Student: The target is a hemerythrin domain-containing protein from Rhodocyclales: MRKLPLRLKHLSQEHRAALLLSAAGRDAMPQDDSDLPSFVKGVCTIFQQEMEPHFQEEERHVLPRLRELGRDDLADRTLAEHNQMRALITQMGEAPTSAMVRDFSTVLQGHVEFEEGVVWDVLESSRDLVLNEA

The starting minibinder is: MSSEEIYEIAEKAYFLLVESMKGNLSKKKKKTLIKKLEILKDEGKIYFKYAALMLKGYLEDKGIPIDPENISVDEMYEIIKKVIEQ

Structure prediction before any mutation:
């Protein structure tokens, strides 16, 4: 029986919720509407309360394991995408536009797909005992 | 309930929620949204938390703050339900 490490399984559950947010931002978001600032406030709050701790957990526990496996390329890409999203959230918080929301949503979706498809495969093969910790 | 069933419920709830923020939902759609949020608060808590936080700015603009650290999931659901029913 094959199982993802416990930490990756937990992070994958959070990825599912993030994908729904990205879909809402792409498909249901109002354009140039008076409700855009309120929707963006919600996105920024979700980012701060849920995604930022998620990114910090990955940066603290996942990226060092990628570097130990000789995969600095994957660790560097992950961190760069985290920082790209941090920058987009800051820009949206000050002066949101519909294009910023779509850009954030696109980056978020691609980032989740990258981690689930590429990063998880590398880490699952390593059988890292630290990633099995709760 | 399977994780895929919960995800589909969450997806439908999220699009109804965004529609609600744009204007008034029909009475039928309001009932559907409320029922889906009730399921999520019990069986899909991460999705419910995201839904509540998505509404946070909207609720604050109406003078109804929500703070996950100071109210329970059940209290949060009841606040959101009342706002949707209006």

All structures here are models, and every verdict on binding is a prediction drawn from them rather than a measurement.

What does M21->S do in the binder's first helix?

Tutor: M21 rests against the target's F39, and the change is predicted to weaken binding. Serine only grazes the target's D35, probably being too short and polar to cover the aromatic ring. The starting design remains the reference, the best design so far.

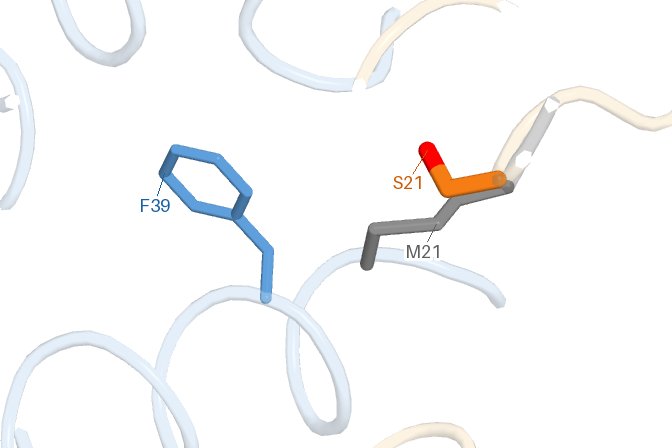
M21->S beside the target's F39, with the old side chain gray, the new one orange and target residues blue. The close-ups each come from a single predicted structure, whose polar contacts are dashed; a bond that most other predictions lack is treated as absent in the text.

Student: What about Y7->F, in the same helix?

Tutor: Y7 lies against the target's R16 and L20. The modelled interaction gets much stronger, and this variant becomes the reference. F7 keeps both partners, while the binder's F15 leaves the target's A23. A plain ring may suit the leucine and the arginine's carbon chain better than one with a hydroxyl, though the contacts alone don't explain so large a gain.

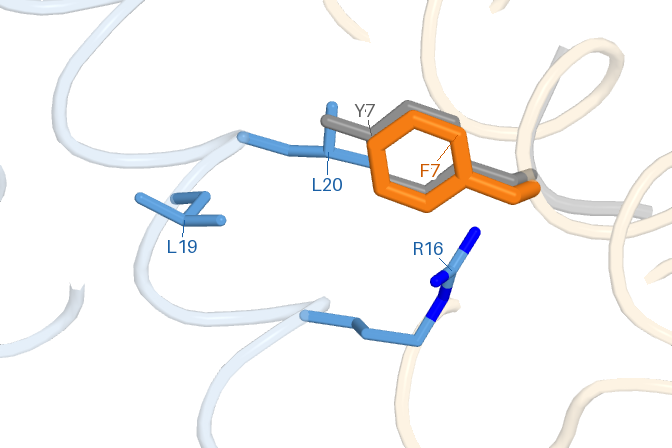
Y7->F with the target's R16, L19 and L20.

Student: And K56->E, in the third helix?

Tutor: K56 touches the target's T45. Reversing its charge is predicted to weaken binding greatly, so lysine stays. E56 still touches T45 and even hydrogen-bonds to it, and the binder's F15 regains the target's A23, but the binder's L53 loses the target's Q49. Perhaps this spot prefers a longer nonpolar stretch to a carboxylate.

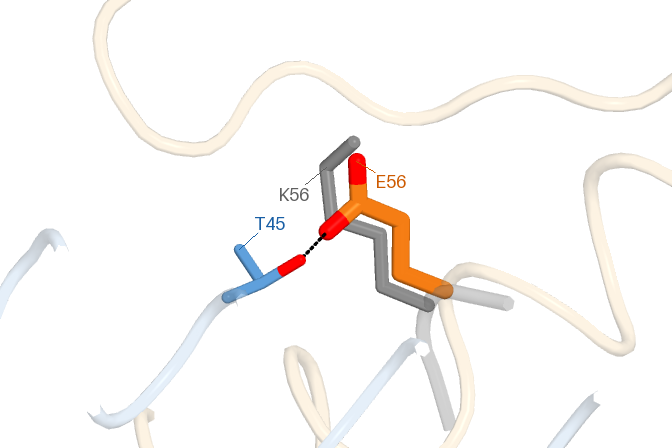
K56->E next to the target's T45.

Student: What happens with S2->T, Y14->S and M54->L together?

Tutor: S2 sits in a loop with no lasting target contact, Y14 leans on the target's L20, and M54 on its F39. The modelled interaction gets much weaker, and none of the changes is kept. T2 stays clear of the target, S14 hardly reaches L20, and L54 meets the target's F39 and I46. Uncovering L20 is a plausible cause, but this variant can't separate the three changes.

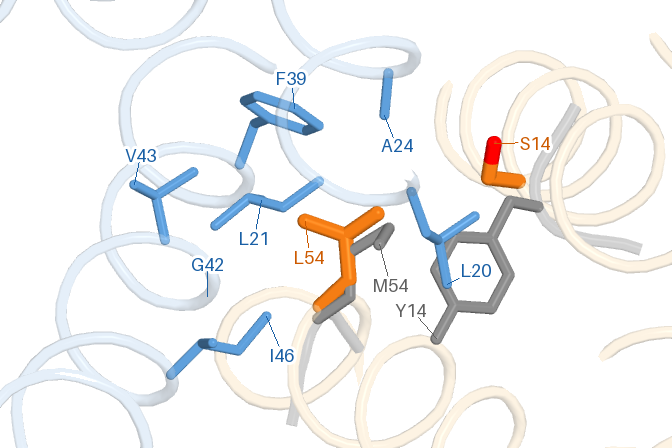
M54->L and Y14->S among the target's L20, L21, A24, F39 and I46.

Student: How does Y47->F fare?

Tutor: Y47, in the third helix, lies across the target's R16, A17 and L20 and hydrogen-bonds to R16. Removing its hydroxyl is predicted to weaken binding sharply, so the reference stands. The variant has no reliable placement on the target, leaving no new contacts to read. The hydroxyl may matter, but that is uncertain.

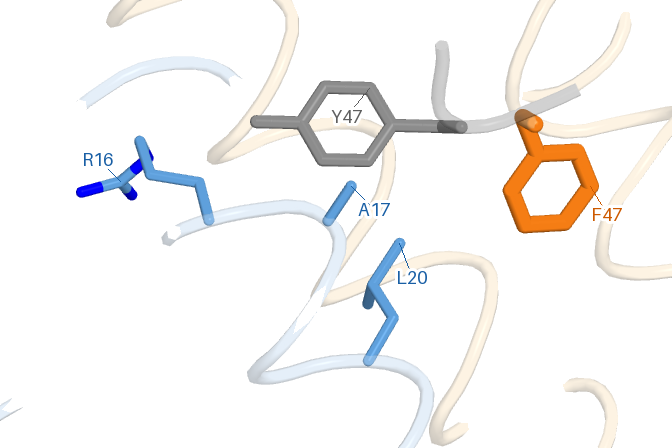
Y47->F with the target's R16, A17 and L20.

Student: What about Y14->N?

Tutor: Y14 contacts the target's L20. This change is predicted to strengthen binding, and it joins F7 in the new reference. N14 still touches L20 and adds a hydrogen bond to its backbone. The binder's V18 gains the target's A24 and D27, and its K22 moves its backbone hydrogen bond from the target's A28 to D27, although the binder's L53 loses the target's Q49. A slimmer side chain may let the first helix settle more snugly.

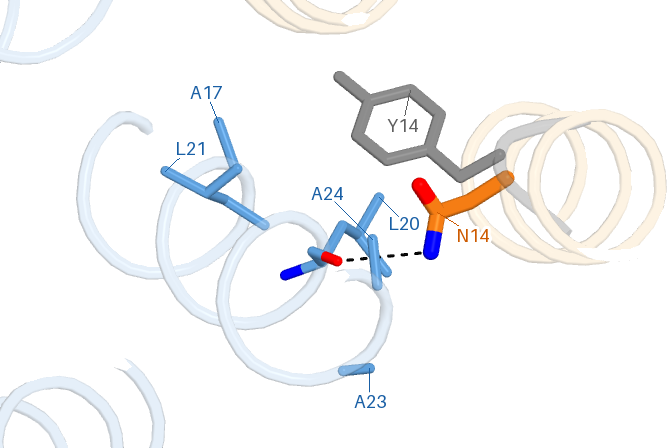
Y14->N near the target's A17, L20, L21, A23 and A24.

Student: And N14->M from there?

Tutor: N14 has that contact and hydrogen bond with the target's L20. With methionine the modelled interaction is about the same, so N14 stays. M14 touches L20 without the bond. The binder's F7 and A10 pick up the target's L19 and L20 respectively, but its E4 loses a salt bridge to the target's R16, and its E11 leaves L20 and nears the like-charged D27. These shifts may cancel, and the hydrogen bond seems dispensable.

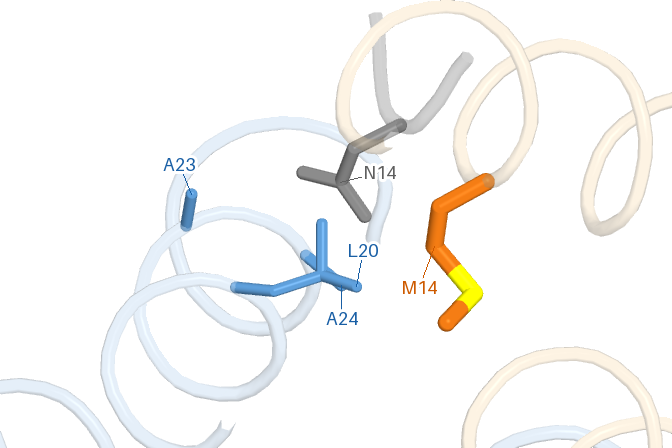
N14->M with the target's L20, A23 and A24.

Student: What does V18->L do?

Tutor: V18, in the first helix, nestles against the target's A24, D27 and A28. The modelled interaction gets weaker, and valine is retained. L18 touches only A24, while the binder's N14, M21 and M54 lose their packing on the target's L20, F39 and L21 respectively. Leucine branches farther from the backbone and may prop the helices apart.

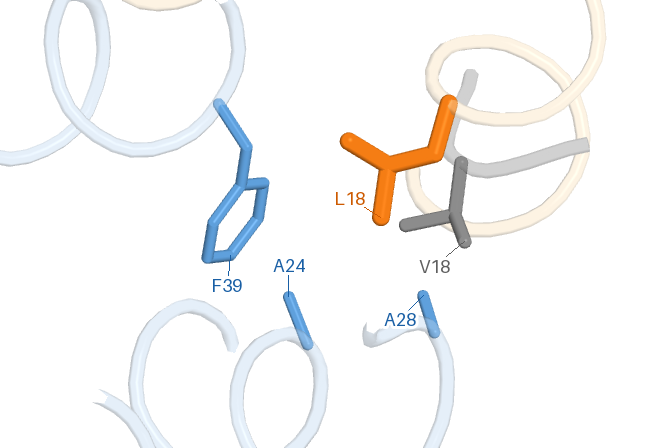
V18->L with the target's A24, A28 and F39, the old binder laid onto the new pose.

Student: How about K22->R?

Tutor: K22 hydrogen-bonds to the backbone of the target's D27. Although the charge is preserved, the change is predicted to weaken binding greatly and is dropped. The model finds no trustworthy pose. Arginine's broad tip might fit poorly here, but there are no dependable contacts to confirm it.

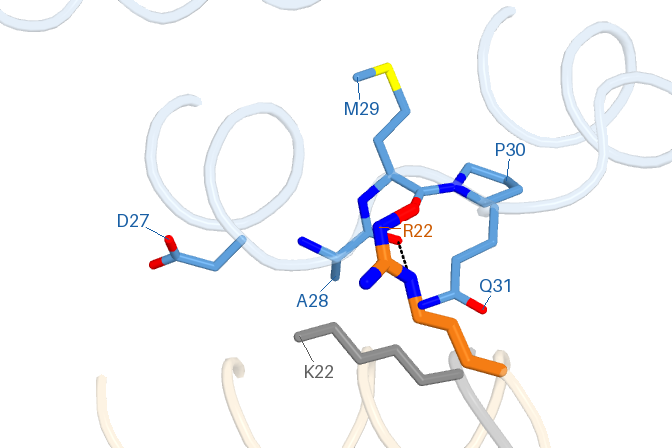
K22->R beside the target's D27, A28, M29, P30 and Q31.

Student: And Y50->A?

Tutor: Y50, in the third helix, spans the target's A17, L21, I46 and E50. The modelled interaction gets far weaker, so tyrosine stays. How this variant would sit is uncertain, but a methyl group probably can't fill the largely nonpolar space that the ring occupies.

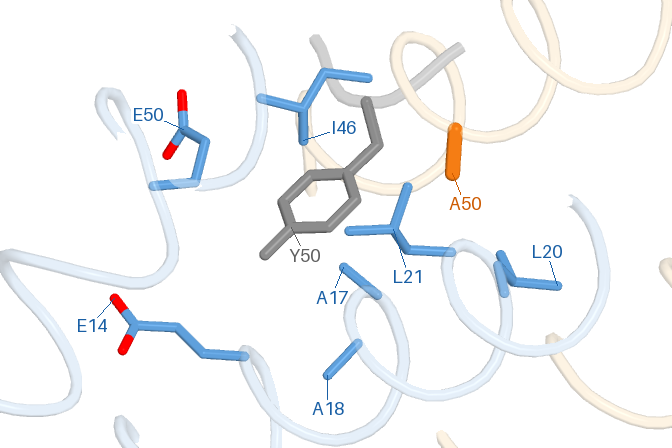
Y50->A among the target's A17, A18, L21, I46 and E50.

Student: What if F7->Y is made with N14 in place?

Tutor: F7 rests on the target's R16 and L20. Restoring tyrosine is predicted to weaken binding by a wide margin, and F7 remains. The binder shifts, with Y7 meeting the target's Q13, R16 and A17 instead. Farther along the helix, V18, M21 and K22 lose their links to the target's A24, F39 and D27 respectively. The predictions favor phenylalanine with either residue at 14, suggesting that the hydroxyl is unwelcome at this site.

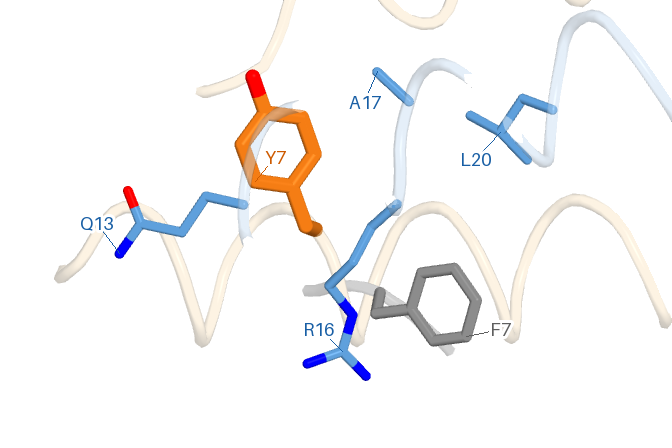
F7->Y with the target's Q13, R16, A17 and L20.

Student: And Y47->F on the current reference?

Tutor: Here Y47 covers the target's R16, A17 and L20 without the hydrogen bond. Again the modelled interaction gets much weaker, with no dependable pose, and the change is discarded. That bond therefore can't be the whole explanation, and the contacts leave the preference for tyrosine unresolved.

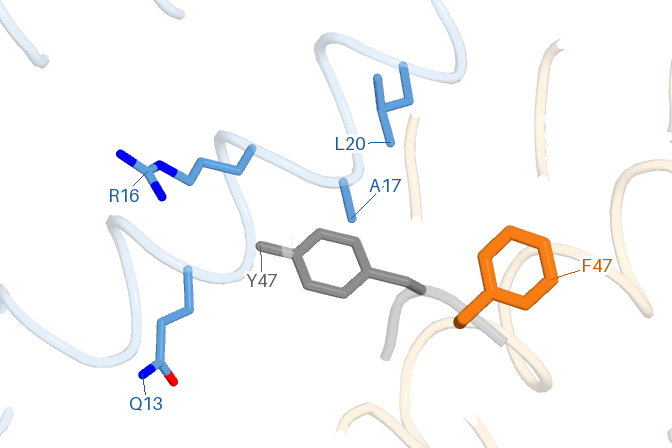
Y47->F with the target's Q13, R16, A17 and L20, the variant laid onto the earlier design's pose.

Student: What about combining V18->I, K49->R and Y50->W?

Tutor: On the target, V18 touches A24, D27 and A28, K49 forms a salt bridge with E50, and Y50 covers A17, L21, I46 and E50. Predicted binding is essentially unchanged, so the reference holds. I18 meets the target's A28 and F39, R49 keeps the bridge, and W50 also reaches the target's A18 and M51. Meanwhile the binder's N14 and M21 stop packing on the target's L20 and F39. The larger ring seems tolerated in this company, though gains and losses may mask each other.

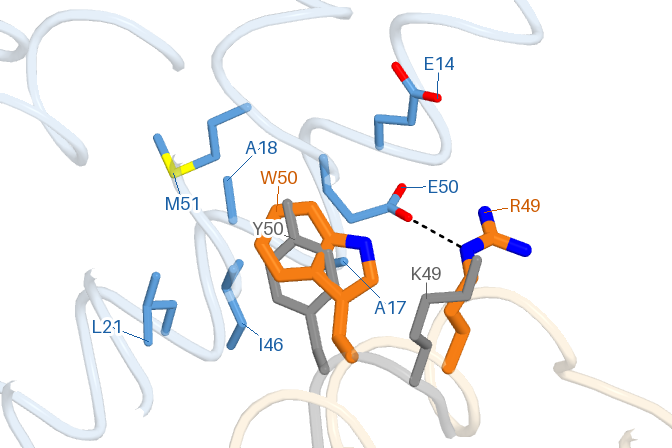
Y50->W and K49->R with the target's A17, A18, L21, I46, E50 and M51.

Student: What does A10->N do?

Tutor: A10, in the first helix, only brushes the target's L20. The change is predicted to weaken binding severely, so alanine stays. No convincing pose emerges. A larger polar group may crowd the leucine, but that is only a guess.

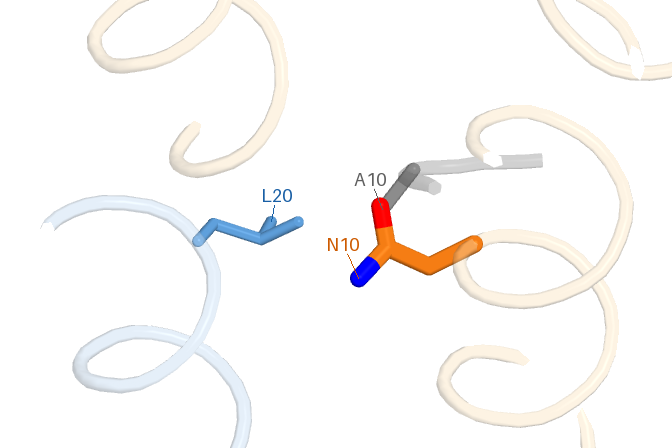
A10->N beside the target's L20.

Student: And K22->Q, M54->L and K56->I together?

Tutor: K22 bonds to the backbone of the target's D27, M54 touches its L21, A24 and F39, and K56 its T45. The modelled interaction gets stronger, and all three changes enter the reference. On the target, Q22 keeps the D27 bond, L54 contacts F39 and I46, and I56 lies against K41 and T45. The binder's L53, E60 and P68 gain the target's Q49, K41 and T45 respectively, though its K49 loses the salt bridge and L53 leaves T45. Better nonpolar packing along the third helix may be responsible, but no single change can take the credit.

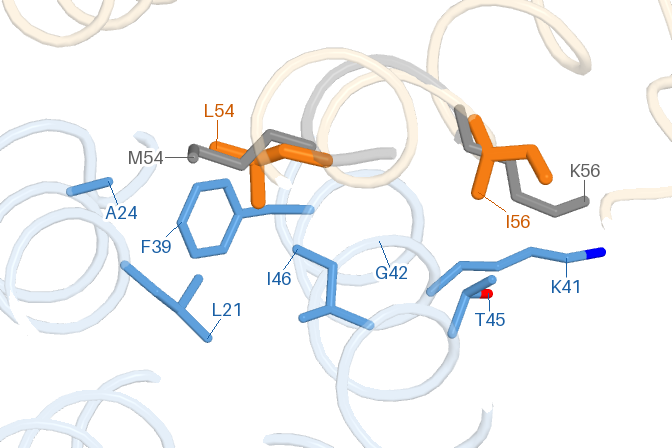
M54->L and K56->I among the target's L21, A24, F39, K41, T45 and I46.

Student: How does E69->A fare?

Tutor: E69, in a binder loop, hardly meets the target's Q49. The modelled interaction stays about level, and the reference is unchanged. A69 is just as marginal a contact, so the glutamate probably contributes little.

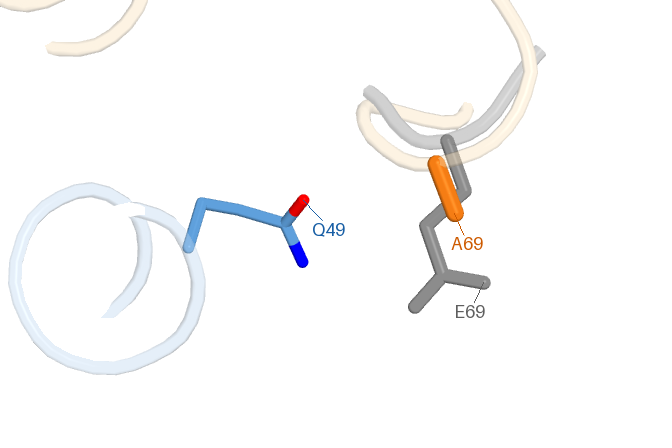
E69->A near the target's Q49.

Student: And E69->K?

Tutor: It replaces the same faint contact with the target's Q49. Predicted binding barely moves, and E69 stays. K69 does lie against Q49, but charge seems to matter little at this edge of the interface.

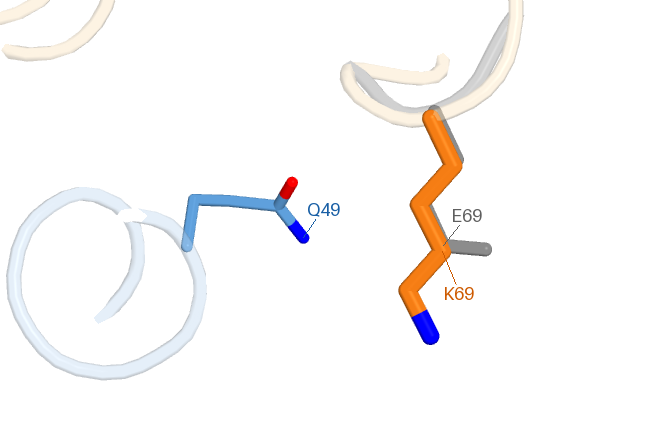
E69->K near the target's Q49.

Student: Which design comes out best overall?

Tutor: The one carrying Y7->F, Y14->N, K22->Q, M54->L and K56->I. It has a confidently modelled interface and is predicted to bind much more strongly than the start.

Its sequence is: MSSEEIFEIAEKANFLLVESMQGNLSKKKKKTLIKKLEILKDEGKIYFKYAALLLIGYLEDKGIPIDPENISVDEMYEIIKKVIEQ

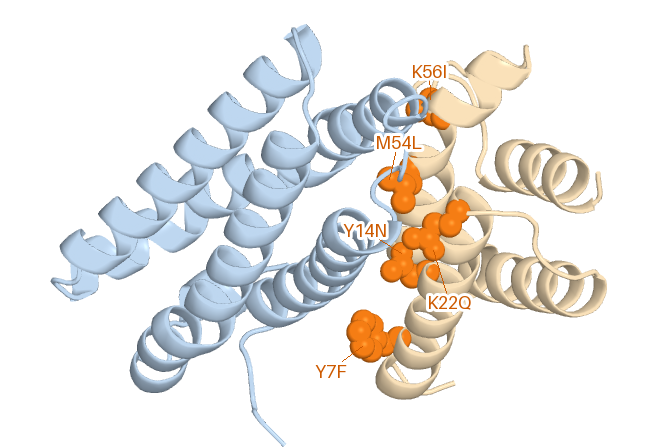
The whole final complex, with the target pale blue, the binder pale orange and side chains that differ from the start as orange spheres.

Student: So what does this target want from a binder?

Tutor: The predictions favor two helices covering its helical face. Around the target's R16, A17 and L20, they favor phenylalanine at binder position 7, tyrosine at 47, a small alanine at 10, and asparagine or methionine at 14. Binder position 50 appears to need a large aromatic ring over the target's L21 and I46. Compact valine at 18 suits the target's A24 and A28, and methionine at 21 covers its F39.

The binder's Q22, L54 and I56 are favored as a set, giving a backbone hydrogen bond to the target's D27 and packing from its F39 to I46. Polar contacts frame the modelled interface, with the binder's E4, E60 and D61 meeting the target's R16, K41 and S38, though none is varied here. Position 69 is permissive.

The predictions argue against shrinking binder positions 21 or 50, and against asparagine at 10, leucine at 18, arginine at 22 or glutamate at 56. Above all, they warn against treating similar side chains as interchangeable: a hydroxyl is disfavored at 7 and favored at 47, although both rings lie against the same target residues.